Q: What surface of the target does this binder cover?

A: The target is the toxin CcdB from Caulobacteraceae, and the binder is a nanobody. It covers a short helix, the loops around it and a largely hydrophobic patch on neighbouring strands. All structures and binding outcomes here are computed predictions, not measurements.

Q: The target sequence is: MGDASRTHRPVRHLWRRPPQLVIRQFDIIENPSPRSRQIAPYLVLVQSHLYDEGPTAVVAPLLDMPEPARVTRVSLSVQFDGKPYLLMLSELGSVERRTLGRSLGSLRDREDDIRRALDRLFTGF

The starting nanobody is: QVQLQESGGGLVQPGGSLRLSCAASGFTVSKEYMNWVRQAPEKGLEWVSAIGRSGGPTYYKDSVKGRFTVSRDNAKNTLYLQMNSLKPEDAAQYYCAKGSLYTDSDYDYRGQGTQVTVSS

Structure prediction before any mutation:
């Protein structure tokens, strides 16, 4: 007879583990590069979860909003943590998933604006 | 092959000015995020300033805002750092470097640097 006590409630400890390492499309993540963080403090995951199996992820940077503000047809002004940032969709990049930390928030409420800007970048419309 | 060469350093009194130059070859400066970084003795590299791709904005470490101005001359493929109101704490070896928005690896491509010394 197996030890039935080995099956009770270990799930409670797993349920209380540190925050999820799973990041989702439009999540805001700290830029893992200390020097690049000086210009782009955060990255936004723009890659669909349907394509999450590779070692890399497609991201766009959140830059400090310049003075004067310079928002283009392929960038967005977004609010995060009470401050304005510039999401530069024309500056897409590929990063190793292993370097990305936890989600700090999400731009899912801006999904339609992000998709329109990506359409303009890729199609010209 | 990528090469960067810094120049224009020297000895100045507090409150003085210097203009650093960074001549680049093997890539086009205006198509990159370019940085100025510095290293004082016994310290790691400290980021100072950056300039975005052509038409992009400039960025500065808080302690140099209003005193330093980064710029570039696309015809000469050269990056500049105008340093005014220099202070003793600005003394360091200064390097230019290609930047990345995503990794620090491009900061490994820098020249031999140029020394800025601020004497009282």
């Amino acid at each position: 007879m197996g030890d039935a006590s080995r099956t009770h409630r270990p799930v409670r400890h797993l349920w209380r583990r540190p925050p999820q390492l799973v990041i989702r499309q439009f999540d805001i993540i700290e830029n893992p590069s200390p020097r690049s963080r000086q210009i782009a403090p955060y990255l936004v995951l723009v890659q669909s979860h349907l394509y999450d199996e590779g070692p890399t992820a497609v991201v766009a940077p959140l830059l400090d909003m310049p003075e004067p503000a310079r928002v283009t047809r392929v960038s967005l002004s977004v609010q995060f943590d009470g401050k304005p940032y510039l999401l530069m969709l024309s500056e897409l990049g590929s990063v190793e998933r292993r370097t990305l930390g936890r989600s700090l928030g999400s731009l899912r409420d801006r999904e339609d604006d992000i998709r329109r800007a990506l359409d303009r970048l890729f199609t010209g419309f | 092959q990528v090469q960067l060469q810094e120049s224009g350093g020297g000895l100045v009194q507090p409150g003085g000015s210097l203009r650093l130059s960074c001549a680049a070859s093997g890539f086009t400066v205006s198509k990159e995020y370019m940085n100025w970084v510095r290293q004082a003795p016994e310290k790691g590299l400290e980021w100072v300033s950056a300039i975005g791709r052509s038409g992009g904005p400039t960025y500065y470490k808080d302690s140099v805002k209003g005193r330093f101005t980064v710029s570039r001359d696309n015809a000469k493929n050269t990056l500049y750092l105008q340093m005014n109101s220099l202070k003793p704490e600005d003394a360091a070896q200064y390097y230019c470097a290609k930047g990345s928005l995503y990794t620090d690896s491009d900061y490994d491509y820098r020249g031999q640097g140029t020394q800025v010394t601020v004497s009282s």

How are the changes compared?

A: Each round alters the parent, meaning the best nanobody so far, and is judged against it. Numbering runs sequentially along each chain, without an antibody scheme.

Q: What happens when Arg53, in CDR2, changes to Lys?

A: The design ranks about the same. Both side chains lie against the target's Glu91 and form a salt bridge with it, so either positive group seems to serve. The parent keeps Arg53.

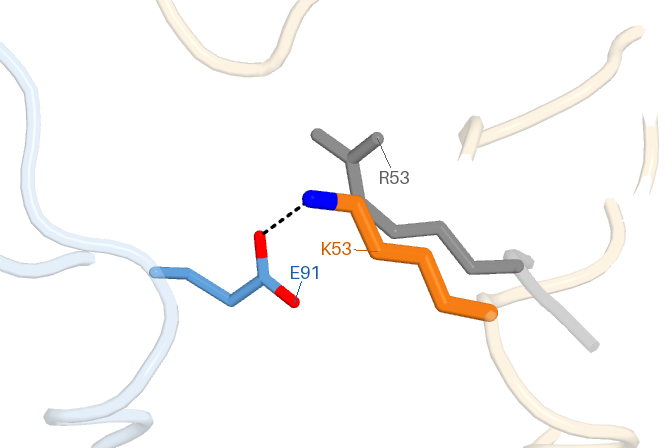
Arg53 to Lys beside target Glu91, with the old side chain gray, the new one orange and target residues blue. Here and below, any dashes link polar atoms that lie close in one sampled model; a bond that most other predictions lack is treated as absent in the text.

Q: And Asp104 to Trp, in CDR3?

A: Computed binding goes down sharply. Asp104 touches target Ser33 and Arg35, hydrogen bonding to the serine and to the arginine's backbone. The variant cannot be placed reliably, perhaps because a bulky indole cannot replace a small hydrogen-bond acceptor.

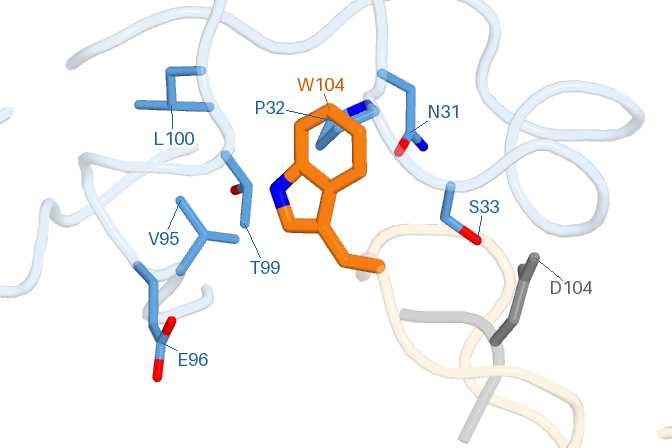
Asp104 to Trp, overlaid on the parent's pose near target Asn31, Pro32 and Ser33.

Q: What about Tyr102 to Glu with Asp104 to Gly?

A: This CDR3 pair ranks far lower. Tyr102 normally rests against target Leu43, Val59, Leu92, Gly93 and Val95, and hydrogen bonds to the backbone of Glu91 and Gly93. No dependable complex emerges for the variant. A charge probably suits that greasy patch poorly, and glycine lacks aspartate's bonding group, but the effects cannot be separated.

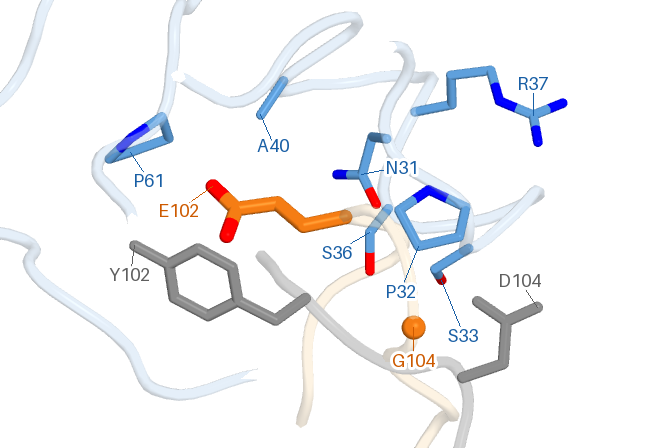
Tyr102 to Glu and Asp104 to Gly, overlaid on the parent's pose near target Ser33, Ser36 and Pro61.

Q: How do Pro57 to Leu, in CDR2, and Ser105 to Asp, in CDR3, fare?

A: They outperform the parent in silico, and both are kept. Proline touches target Pro66, while leucine also reaches Arg70. Position 105 has no lasting contact either way, and binder Tyr102 gains a backbone hydrogen bond to target Ser36. Leucine's longer reach may help, though neither change is tested alone.

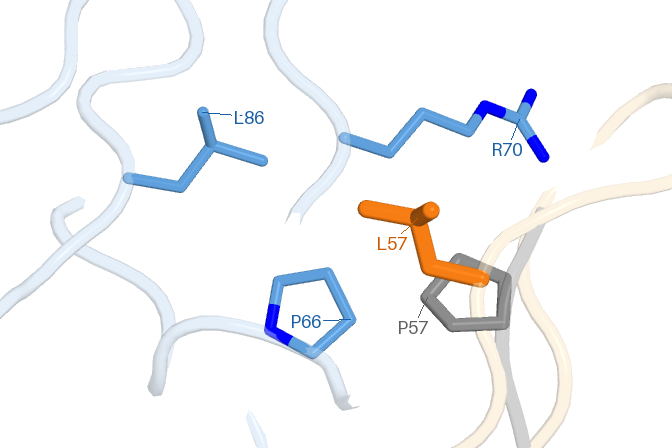
Pro57 to Leu with target Pro66, Arg70 and Leu86.

Q: What comes of Gly99 to Ala and Asp106 to Ser, both in CDR3?

A: The modelled interface improves, making this the new parent. Alanine grazes target Ile39, where glycine has no stable contact, and position 106 still has no regular partner. Binder Tyr33 gains a hydrogen bond to target Glu91. The pair might settle the loop's shape, but direct contacts explain little.

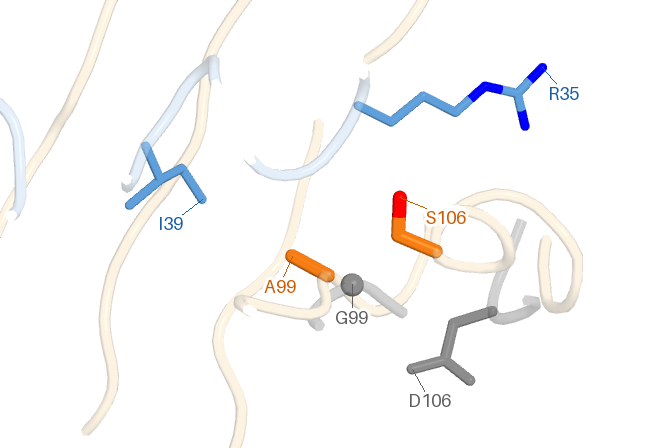
Gly99 to Ala and Asp106 to Ser with target Arg35 and Ile39.

Q: And Asp104 to Thr with Tyr107 to Trp, in the same loop?

A: The modelled interaction gets much weaker. Aspartate engages target Ser33, Pro34 and Arg35, whereas threonine keeps only a backbone hydrogen bond to Arg35. Either ring at 107 leans on that arginine, and binder Tyr102 adds contact with target Pro61. The lost aspartate bonds are the likelier cause, although tryptophan may contribute.

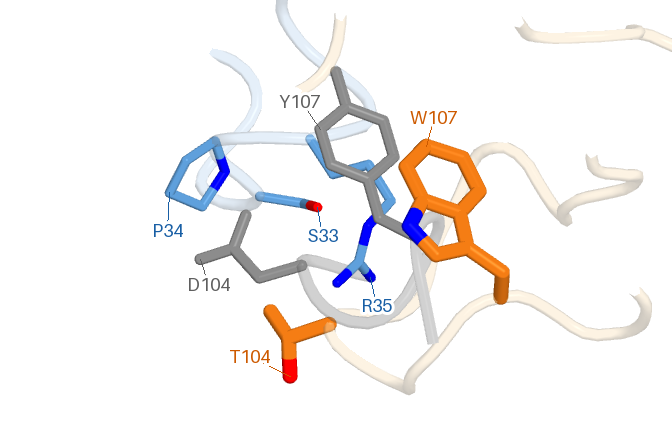
Asp104 to Thr and Tyr107 to Trp with target Ser33, Pro34 and Arg35.

Q: What does Ser100 to Leu do in CDR3?

A: It underperforms by a wide margin in silico. Serine hydrogen bonds through its backbone to target Ser36, and the leucine variant has no trustworthy placement. Since leucine has the same backbone, the trouble presumably comes from crowding or a distorted loop.

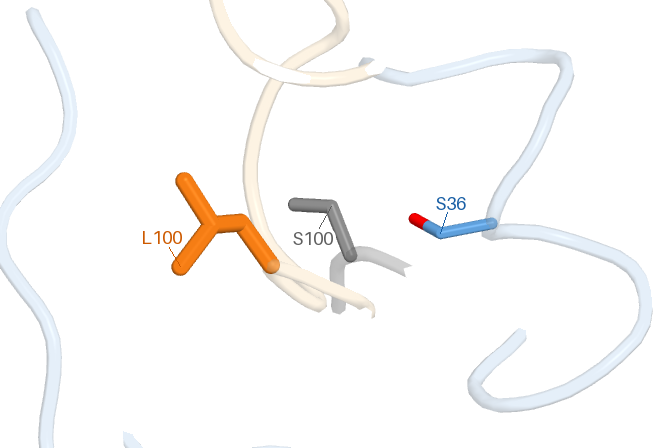
Ser100 to Leu beside target Ser36.

Q: Suppose Tyr33, in CDR1, and Thr103, in CDR3, both change to Lys?

A: The design ranks much lower, and its position on the target becomes uncertain. In the parent, Tyr33 meets target Ile39 and Glu91, while the backbone of Thr103 bonds to target Ser33 and Ser36. Lysine could in principle pair with Glu91, but probably replaces a flat ring poorly. Either change could be responsible.

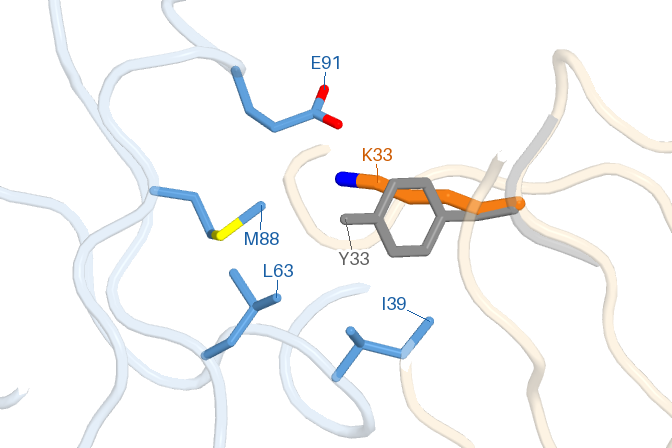
Tyr33 to Lys, overlaid on the parent's pose near target Ile39, Leu63, Met88 and Glu91.

Q: How about Gly56 to Phe, in CDR2, with Tyr102 to Thr?

A: Computed binding drops steeply, leaving no clear bound arrangement. Gly56 has no persistent contact to lose, while threonine looks too short to span the target's hydrophobic patch and reach its backbone as tyrosine does. The phenylalanine's share is unknown.

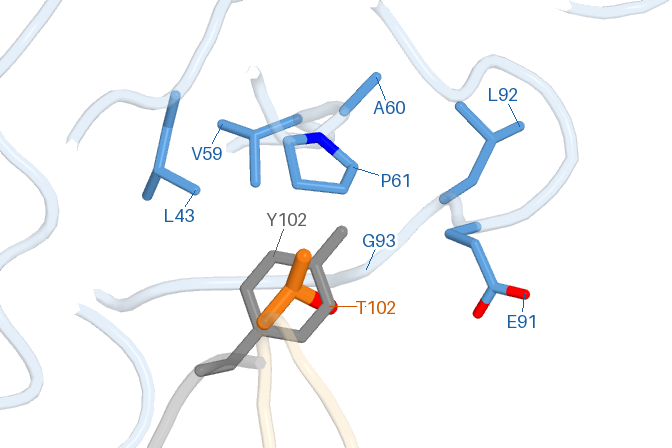
Tyr102 to Thr among target Leu43, Val59, Leu92 and Gly93.

Q: And Leu101 to Lys, in CDR3?

A: The modelled interface deteriorates severely. Leucine nestles against target Ile39 and Glu91, with a backbone hydrogen bond to Asn31. Lysine yields no reliable complex, suggesting that burying its charge costs more than the nearby glutamate can repay.

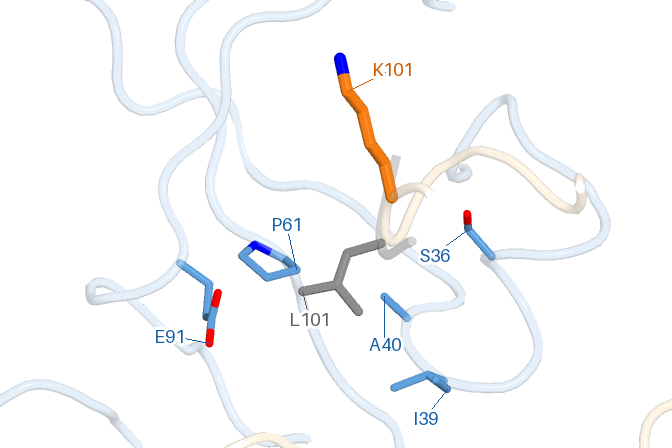
Leu101 to Lys, overlaid on the parent's pose near target Ile39, Pro61 and Glu91.

Q: What follows from Gly56 to His with Tyr102 to Asn?

A: This pair ranks far below the parent, with no settled placement. Asparagine can hydrogen bond, but lacks the ring that covers target Leu43, Val59 and Val95. That loss is a plausible cause, though histidine at the previously unengaged position 56 could also matter.

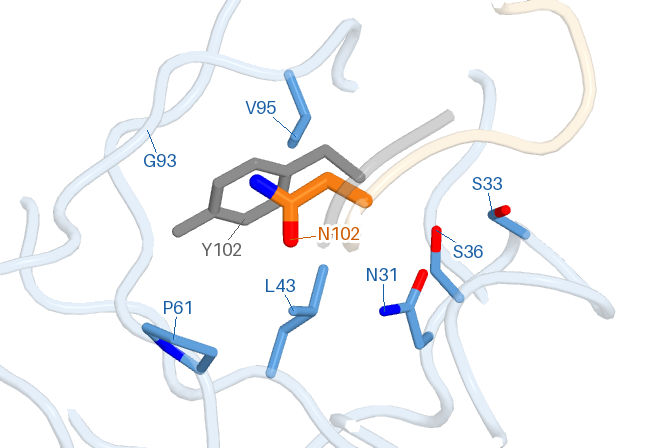
Tyr102 to Asn, overlaid on the parent's pose near target Leu43, Gly93 and Val95.

Q: What about Thr58 to Ile, in CDR2?

A: Computed binding goes up, and Ile58 joins the parent. Neither residue consistently touches the target, but neighbouring binder Leu57 gains contact with target Met88. The benefit may be indirect, with isoleucine adjusting how this stretch sits.

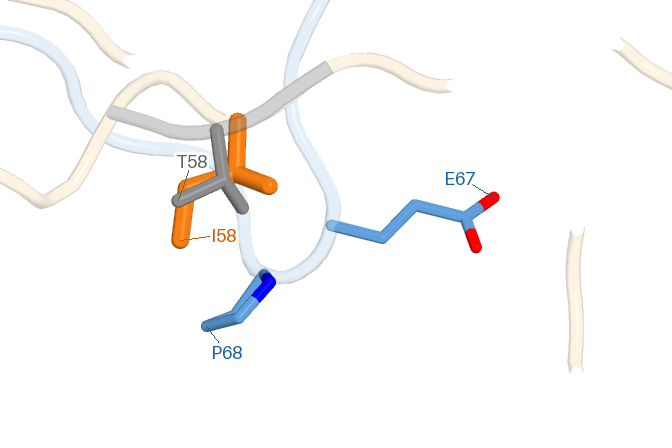
Thr58 to Ile with target Glu67 and Pro68.

Q: And Tyr102 to Glu together with Asp104 to Gln?

A: The modelled interaction becomes far weaker, and the new contacts cannot be read reliably. Glutamate again removes the ring from the hydrophobic patch. Glutamine stays polar, but is longer than aspartate and uncharged, so it may also miss the bonds to target Ser33 and Arg35.

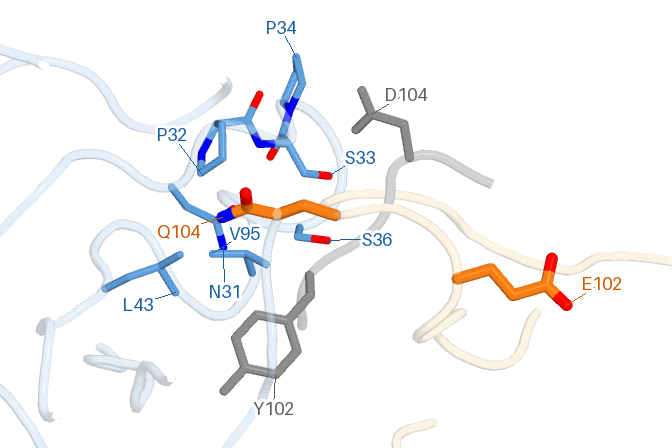
Tyr102 to Glu and Asp104 to Gln, overlaid on the parent's pose near target Ser33, Leu43 and Val95.

Q: What does Tyr102 to Gln do alone?

A: It heavily underperforms in silico, with no convincing bound position. Replacing this tyrosine is therefore enough by itself to undo the predicted interface. Like glutamate, threonine and asparagine, glutamine presumably cannot combine broad nonpolar contact with hydrogen bonds to the backbone of target Glu91 and Gly93.

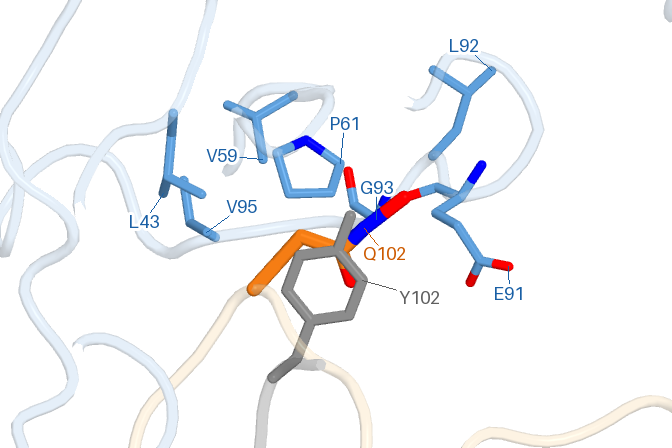
Tyr102 to Gln among target Leu43, Val59, Glu91 and Gly93.

Q: How does Arg53 to Lys fare alongside Ala99 to Glu?

A: It ranks much lower. Lys53 keeps the salt bridge to target Glu91. Where alanine brushes target Ile39, Glu99 meets Ser36 and forms a salt bridge with Arg35, and binder Tyr102 adds contact with target Pro61. However, the binder loses Tyr33's hydrogen bond to Glu91, Ser100's backbone bond to Ser36 and Leu101's contact with Glu91. Since Lys53 alone is neutral in an earlier parent, Glu99 probably unsettles its surroundings.

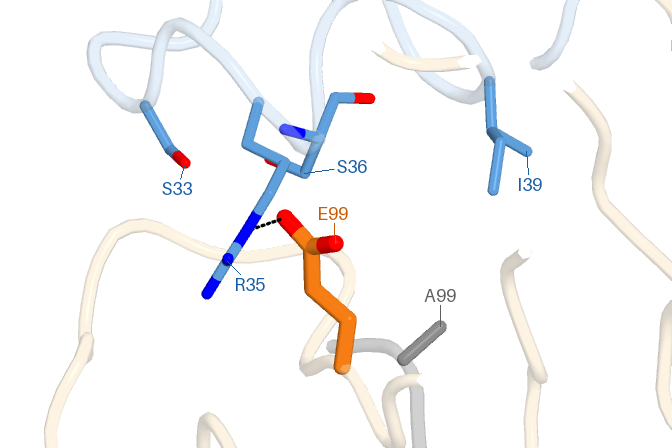
Ala99 to Glu with target Ser33, Arg35, Ser36 and Ile39.

Q: And Gly56 to Asp?

A: Computed binding is essentially unchanged, so the parent stays. Glycine now skims target Pro66 and Arg70, while aspartate lies against Arg70 and forms a salt bridge. The cost of taking both charges partly out of water may cancel the gain.

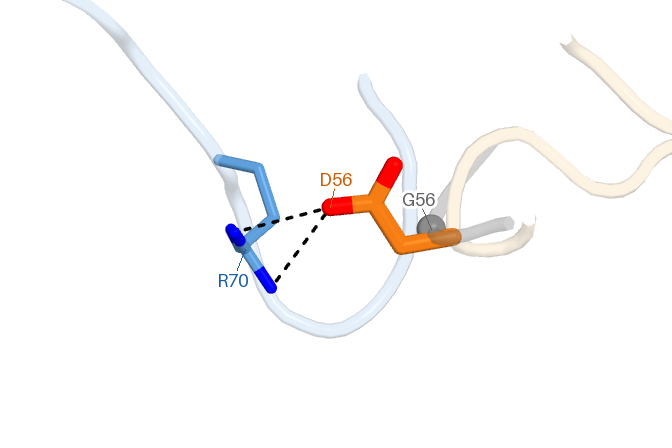
Gly56 to Asp beside target Arg70.

Q: Which design is best overall?

A: The one carrying Pro57 to Leu, Thr58 to Ile, Gly99 to Ala, Ser105 to Asp and Asp106 to Ser. It ranks far higher than the start, and its interface is predicted with confidence.

Its sequence is: QVQLQESGGGLVQPGGSLRLSCAASGFTVSKEYMNWVRQAPEKGLEWVSAIGRSGGLIYYKDSVKGRFTVSRDNAKNTLYLQMNSLKPEDAAQYYCAKASLYTDDSYDYRGQGTQVTVSS

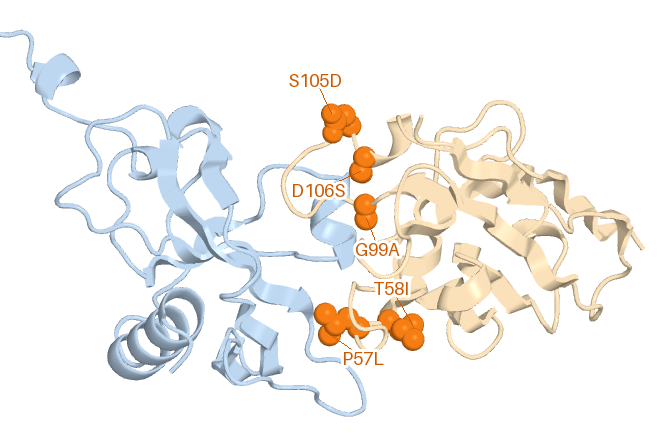
The whole final complex, with the target pale blue, the binder pale orange and side chains that differ from the start as orange spheres.

Q: So what does this target want from a binder?

A: The predictions favor an interface built around CDR3: tyrosine at 102 on the hydrophobic patch, a nonpolar leucine at 101 against target Ile39, a small residue at 100, and aspartate at 104 bonding to target Ser33 and Arg35. Binder Tyr33 and a positive side chain at 53 engage target Glu91.

Around that core, they favor isoleucine at 58, leucine at 57 together with Asp105, and alanine at 99 together with Ser106. They disfavor bulk at 100 or 104, lysine at 101, non-aromatic polar replacements at 102 and probably glutamate at 99. An added salt bridge brings no predicted gain here, so preserving the close fit of CDR3 comes first.